Client: My target is a DUF6527 family protein from Pseudomonadota: MSIFKRIVSWLEGLFSLAETEHAPKRSLPPVHFACITSVQKPPKNKDIEEKTFYYVTTSGKPKWALFLCPCGCGDVITLSLQEVHTPSWKLTKAVSGHPTLQPSVWRDKGCLSHFWLKEGRVFWCPDTGTHPDLRRGRVTSV

The starting minibinder is: MRRYRSFAEEEEDRGGDDYVFIEELEDDEDIYYLIADDDGTFYVIRYRGRYASFYFIDDDNLEDIARQLFDRREDRRFFRREYRRLVREYRRRQ

The two are predicted to dock like this:
Amino acid sequence: MSIFKRIVSWLEGLFSLAETEHAPKRSLPPVHFACITSVQKPPKNKDIEEKTFYYVTTSGKPKWALFLCPCGCGDVITLSLQEVHTPSWKLTKAVSGHPTLQPSVWRDKGCLSHFWLKEGRVFWCPDTGTHPDLRRGRVTSV
Amino acid sequence: MRRYRSFAEEEEDRGGDDYVFIEELEDDEDIYYLIADDDGTFYVIRYRGRYASFYFIDDDNLEDIARQLFDRREDRRFFRREYRRLVREYRRRQ
Repeated sequence: MSIFKRIVSWLEGLFSLAETEHAPKRSLPPVHFACITSVQKPPKNKDIEEKTFYYVTTSGKPKWALFLCPCGCGDVITLSLQEVHTPSWKLTKAVSGHPTLQPSVWRDKGCLSHFWLKEGRVFWCPDTGTHPDLRRGRVTSV
Repeated sequence: MRRYRSFAEEEEDRGGDDYVFIEELEDDEDIYYLIADDDGTFYVIRYRGRYASFYFIDDDNLEDIARQLFDRREDRRFFRREYRRLVREYRRRQ
């Protein structure tokens, strides 16, 4: 079992734990990426439109996912969908055509956004804005 | 002070990509791979520890990418030279 699959399973458990008794039920976040735009080459940064998920595929092989950061900062997020790269992401398309990405996206620069993309909806993680390395340490505390 | 290194053969079997390995000296904080994909896409992978960032490169953005990736002028000049060399090599094989 790859370390990425263990991380994804752990993160799904965290979502369950994060929904504790203290928070009222929330409505789902709105669909941010309503469709997937398939292209054969990465679009130029100037051509990337808001709320548009670009799926780059060549000869049926998934290569890249590109989109503007959903936080609104204007930065382009570029993710590899290729298993040869580390890290890499898996794109799943719902029947609706909305994109799902696994694992979460946590930027190591800029706005430091941390989110899950599920069925086109952006689920922000509580540690958005914190560098991934600064949240490391296991602390056994009360 | 940049050096060229052969890349691991196992990835060659999976994609056939050509690339030039660029290594930061002394600090070894970042590792850069400059890649020509078989579909004519040129990009850099920058590894910082376990994190990777991907930058697509073309003639229009080459200077901006060089400035974004490298603080030293000589590193930027070397990078631009290697990109242009990789483009010529890729076109020669077409």

Where do they meet?

Consultant: The structures and binding outcomes here are all computed, not measured. Binder strands cover target Trp64, Leu66, Thr78 and His85, with binder aspartates reaching target Lys44 and Lys63. The site extends to target Asp108, Lys109 and Pro132. We compare each binder mutant with the best design so far.

Client: What about p.Gly40Glu with p.Arg46Asn? Gly40 grazes target Lys41, and Arg46 grazes target Asp108 and Lys109.

Consultant: Predicted binding is about unchanged, so we keep the start. Neither new residue makes steady contact, and binder Asp39 loses its salt bridge to target Lys63.

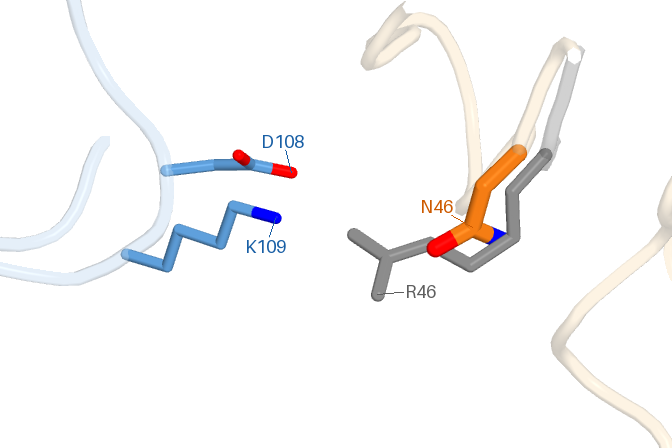
The p.Arg46Asn substitution near target Asp108 and Lys109, with the old side chain gray, the new orange and target residues blue. Only one of the repeated predictions is pictured each time, with dashes for its possible hydrogen bonds; the text follows the consensus of the predictions, so the two can differ.

Client: And p.Phe56Leu? That ring lies against target Pro42, Trp64, Leu66 and Thr78.

Consultant: This is predicted to improve binding, and we carry it forward. Leucine keeps those partners while the pose shifts, letting binder Ser53 hydrogen-bond to target Asp108, and binder Tyr55 and Gln68 reach target Lys109. A smaller hydrophobic side chain may seat better here.

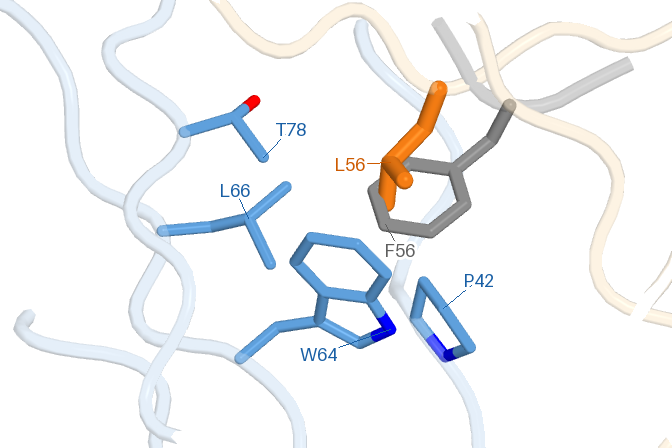
The p.Phe56Leu substitution beside target Pro42, Trp64, Leu66 and Thr78.

Client: What does p.Arg72Asp do? This loop arginine has no steady target contact.

Consultant: The mutant is far less likely to bind, by the model, and has no reliable placement. Contacts don't explain why.

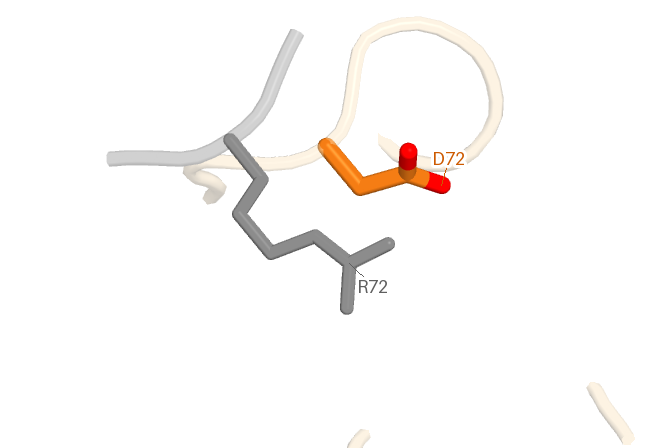
The p.Arg72Asp substitution, with no target residue close enough to draw.

Client: Tyr55 rests against target Lys109. How about p.Tyr55Leu?

Consultant: Expect a weaker binder. Leucine makes no steady contact, the pose moves, and binder Gln68 loses its hydrogen bond to that lysine. The longer aromatic side chain may help support this edge.

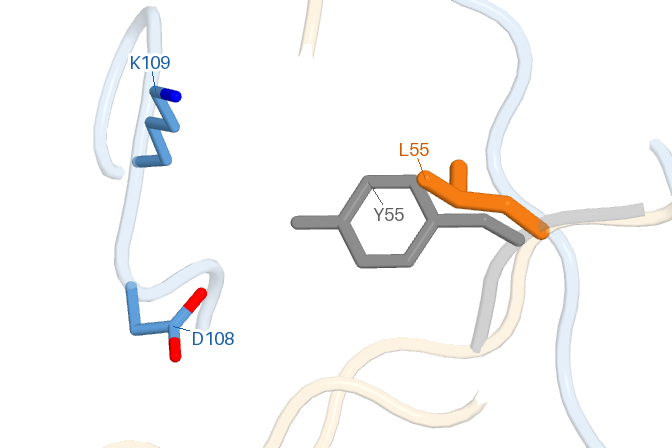
The p.Tyr55Leu substitution near target Asp108 and Lys109.

Client: And p.Asp37Lys, at a strand residue salt-bridged to target Lys63?

Consultant: It is predicted to impair binding severely. No dependable pose emerges, probably because an attractive pair becomes two positive charges.

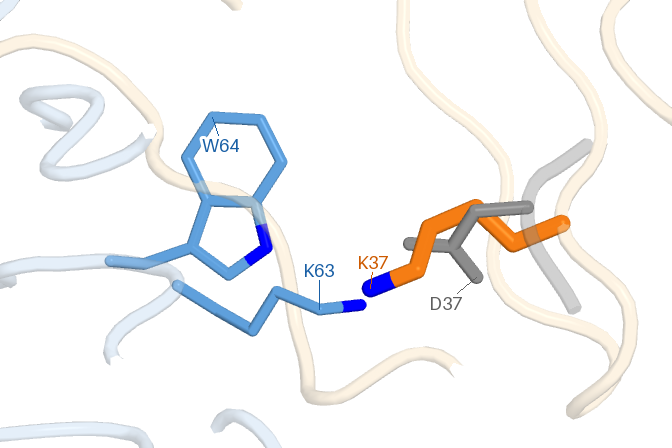
The p.Asp37Lys substitution, overlaid on the earlier pose, near target Lys63 and Trp64.

Client: Tyr47 hydrogen-bonds to the backbone of target Thr86. What happens with p.Tyr47Phe?

Consultant: The mutant is predicted to bind much more weakly, and its position is uncertain. Only the hydroxyl is removed, suggesting that this hydrogen bond is an anchor.

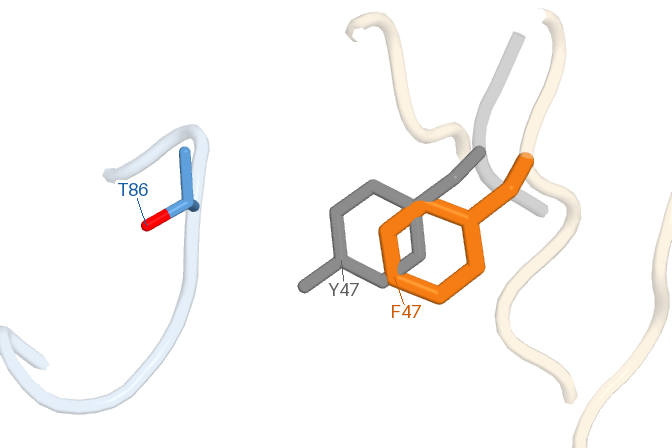
The p.Tyr47Phe substitution near target Thr86.

Client: In the best design so far, Arg46 forms a salt bridge with target Asp108. What about p.Arg46Phe?

Consultant: Predicted binding holds about level, so arginine stays. In a shifted pose, phenylalanine meets target Lys109, while binder Tyr55 and Gln68 let go of it. Gains and losses may cancel.

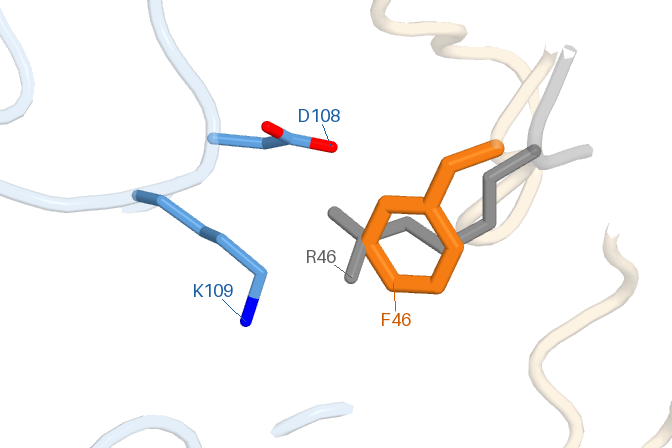
The p.Arg46Phe substitution near target Asp108 and Lys109.

Client: And p.Asp58Thr? That loop aspartate pairs with target Lys44.

Consultant: It is predicted to diminish binding sharply, leaving no trustworthy pose. Neutral threonine cannot form the salt bridge, which likely secures this loop.

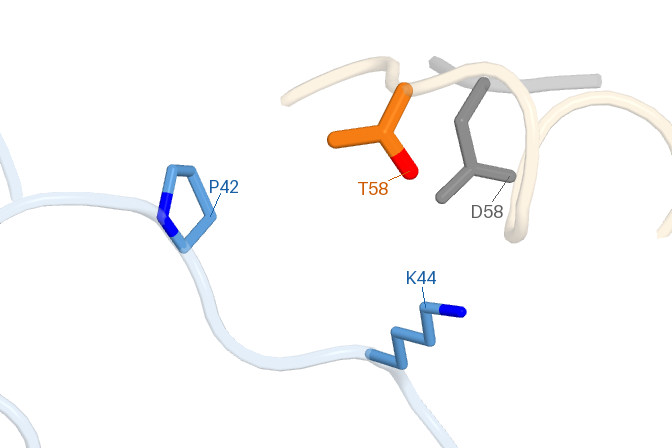
The p.Asp58Thr substitution near target Pro42 and Lys44.

Client: Suppose we combine p.Tyr47Trp and p.Asp60Ser, at residues bonded to target Thr86 and Lys44 respectively?

Consultant: That mutant is less likely to bind, by the model. The pose shifts, and both replacements merely brush those partners. Losing either the hydrogen bond or the salt bridge could be responsible.

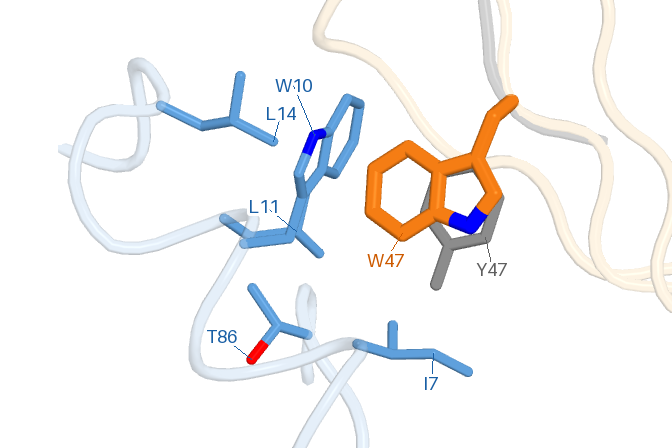
The p.Tyr47Trp substitution, with the old binder overlaid on the new pose, near target Trp10, Leu11, Leu14 and Thr86.

Client: Tyr51 now only skims target Asp133. What of p.Tyr51His?

Consultant: This is expected to be a stronger binder, and becomes the best design so far. Histidine nestles against target Pro132, perhaps because its smaller ring fits better. At target Lys109, binder Gln68 switches to a backbone hydrogen bond and binder Tyr55 loses contact.

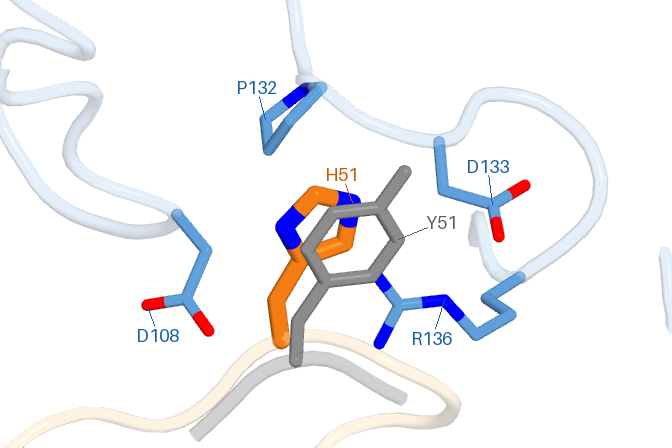
The p.Tyr51His substitution near target Asp108, Pro132, Asp133 and Arg136.

Client: And p.Asp17Arg, at a loop position without steady target contact?

Consultant: Predicted binding falls steeply, and the model cannot settle on a pose. No direct contact explains it, though added positive charge may suit this lysine-bearing site poorly.

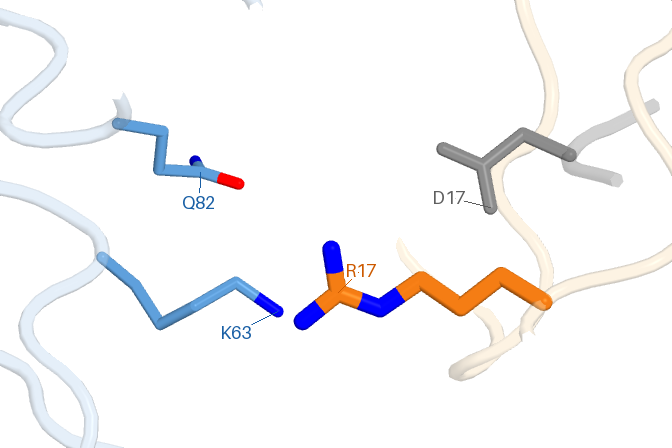
The p.Asp17Arg substitution, overlaid on the earlier pose, near target Lys63 and Gln82.

Client: Leu69, in the helix, lightly touches target Lys109. How does p.Leu69Met fare?

Consultant: It is predicted to bind more weakly. Methionine's contact is just as faint, but neighboring Gln68 loses its backbone hydrogen bond to that lysine, possibly outweighing gains elsewhere.

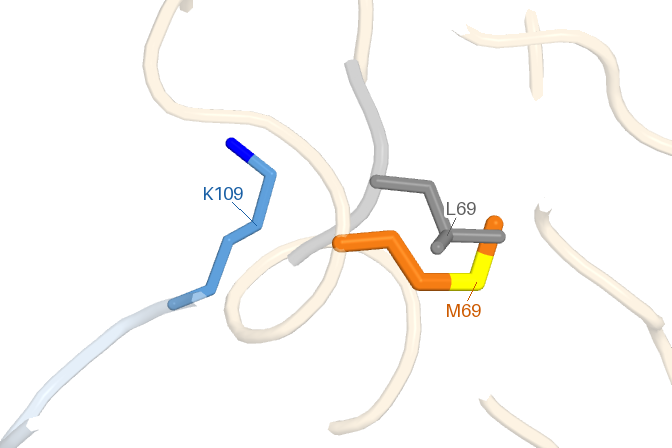
The p.Leu69Met substitution near target Lys109.

Client: What about p.Phe54His? The phenylalanine sits among target Trp64, Ser80, His85 and Pro87.

Consultant: Expect a far weaker binder. Histidine keeps only target Trp64 and Ser80. This patch seems to need a larger, less polar ring.

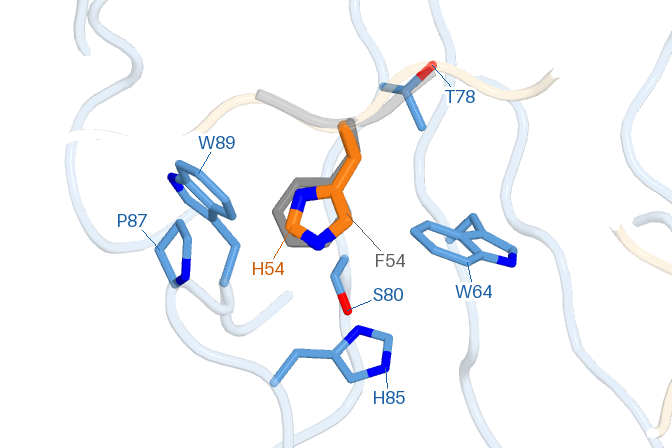
The p.Phe54His substitution among target Trp64, Thr78, Ser80, His85, Pro87 and Trp89.

Client: Asp39 hydrogen-bonds to target Thr58 and pairs with target Lys63. And p.Asp39Pro?

Consultant: It is predicted to impair binding greatly. Proline still touches the threonine but makes neither polar interaction, and may also constrain the loop.

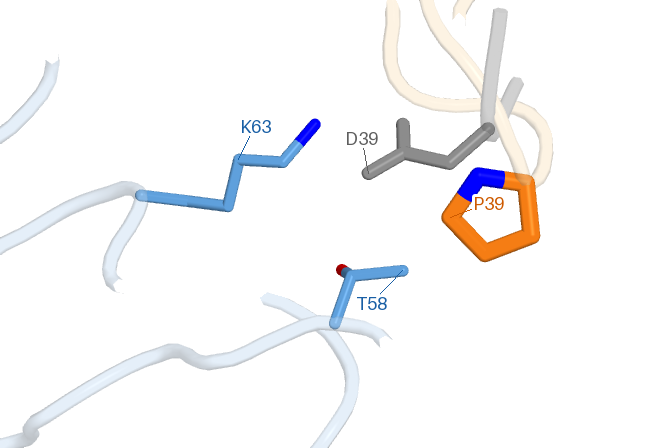
The p.Asp39Pro substitution near target Thr58 and Lys63.

Client: How about p.Arg14Ala with p.Ile45Tyr? Arg14 has no steady target contact, and Ile45 grazes target His85.

Consultant: Together they are predicted to diminish binding. Tyr45 hydrogen-bonds to the target's Thr86 backbone, but the pose shifts, breaking binder contacts with target Pro87 and Asp108. That may cost more than the gains, though neither substitution can be singled out.

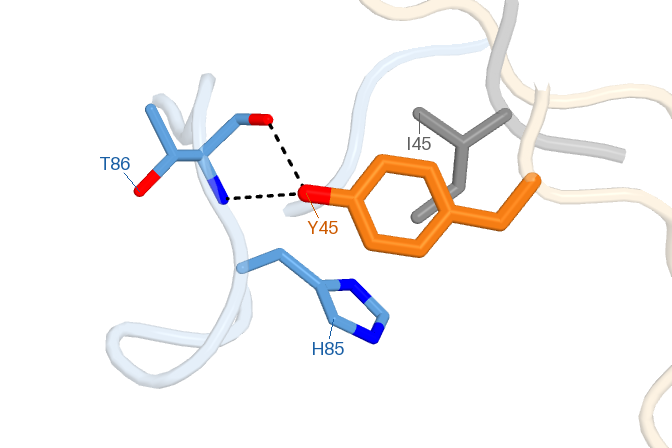
The p.Ile45Tyr substitution near target His85 and Thr86.

Client: And p.Thr41Asp with p.Gln68Glu? Thr41 brushes target Pro42 and Trp64, while Gln68 has its backbone hydrogen bond with target Lys109.

Consultant: The pair is predicted to boost binding, and we keep both. Asp41 lies against target Pro42, salt-bridges to target Lys63 and hydrogen-bonds to target Trp64. Glu68 retains its bond and nestles against target Lys109. Acids plausibly suit both lysines, but the credit cannot be divided.

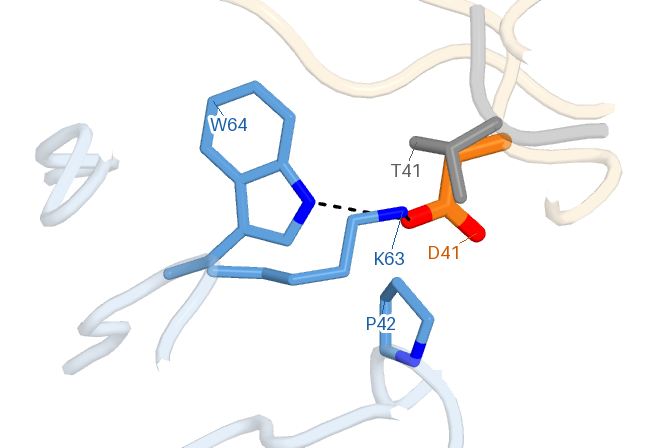
The p.Thr41Asp substitution beside target Pro42, Lys63 and Trp64.

Client: What about p.Ile45Leu, at that light contact with target His85?

Consultant: By the model, it is much less likely to bind, with no convincing pose. So faint a contact doesn't explain this. Beta-branched isoleucine may support the strand better than either leucine or tyrosine.

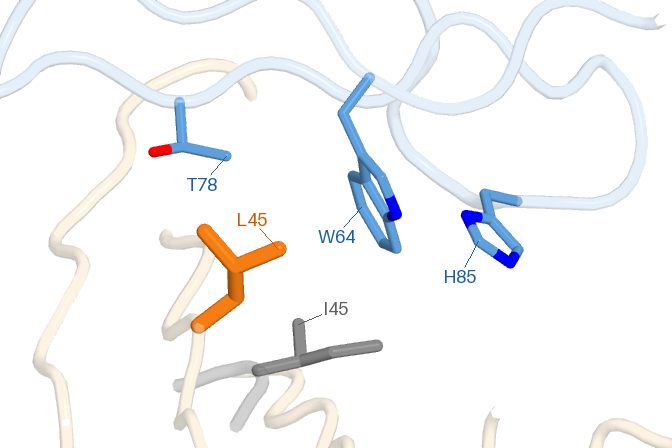
The p.Ile45Leu substitution near target Trp64, Thr78 and His85.

Client: And p.Tyr43Pro with p.Glu68Asp? Tyr43 lies against target Trp64 and hydrogen-bonds to target His85, while Glu68 holds target Lys109.

Consultant: Far weaker binding is predicted, and the binder cannot be placed reliably. Proline removes the aromatic side chain and probably disrupts the strand, though the shorter acid could contribute too.

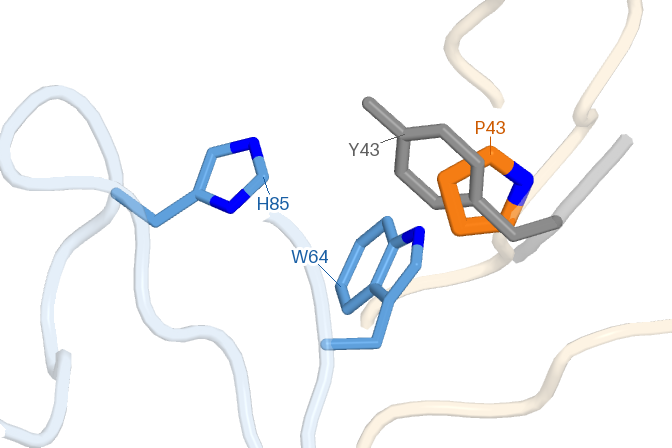
The p.Tyr43Pro substitution near target Trp64 and His85.

Client: Which design is best overall?

Consultant: The one carrying p.Phe56Leu, p.Tyr51His, p.Thr41Asp and p.Gln68Glu. It is predicted to bind far more tightly than the start, with a confidently modelled interface: MRRYRSFAEEEEDRGGDDYVFIEELEDDEDIYYLIADDDGDFYVIRYRGRHASFYLIDDDNLEDIARELFDRREDRRFFRREYRRLVREYRRRQ

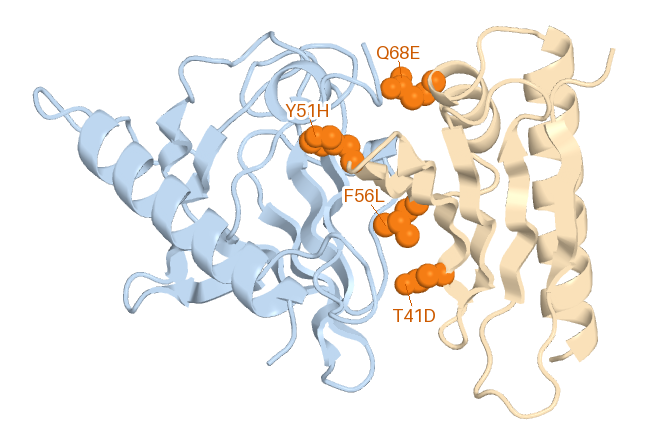
The final complex, with the target pale blue, the binder pale orange and side chains that differ from the start as orange spheres.

Client: So what does this target want from a binder?

Consultant: The predictions favor a hydrophobic center, with binder Phe54 and Leu56 against target Trp64 and its neighbors. Beside it, binder Tyr43 and Tyr47 supply hydrogen bonds to target His85 and the Thr86 backbone, and compact binder His51 meets target Pro132.

They also favor acids around the target's lysines: binder Asp37, Asp39 and Asp41 at Lys63, binder Asp58 and Asp60 near Lys44, and binder Glu68 at Lys109. The evidence for positions 41, 43, 60 and 68 comes from paired substitutions, so it is less direct.

Binder position 46 looks tolerant. The predictions argue against removing those acids, dropping the Tyr47 hydroxyl, making position 54 polar or putting proline at these contacts. They also favor leaving binder Asp17, Ile45, Tyr55, Leu69 and Arg72 alone, however little they touch the target.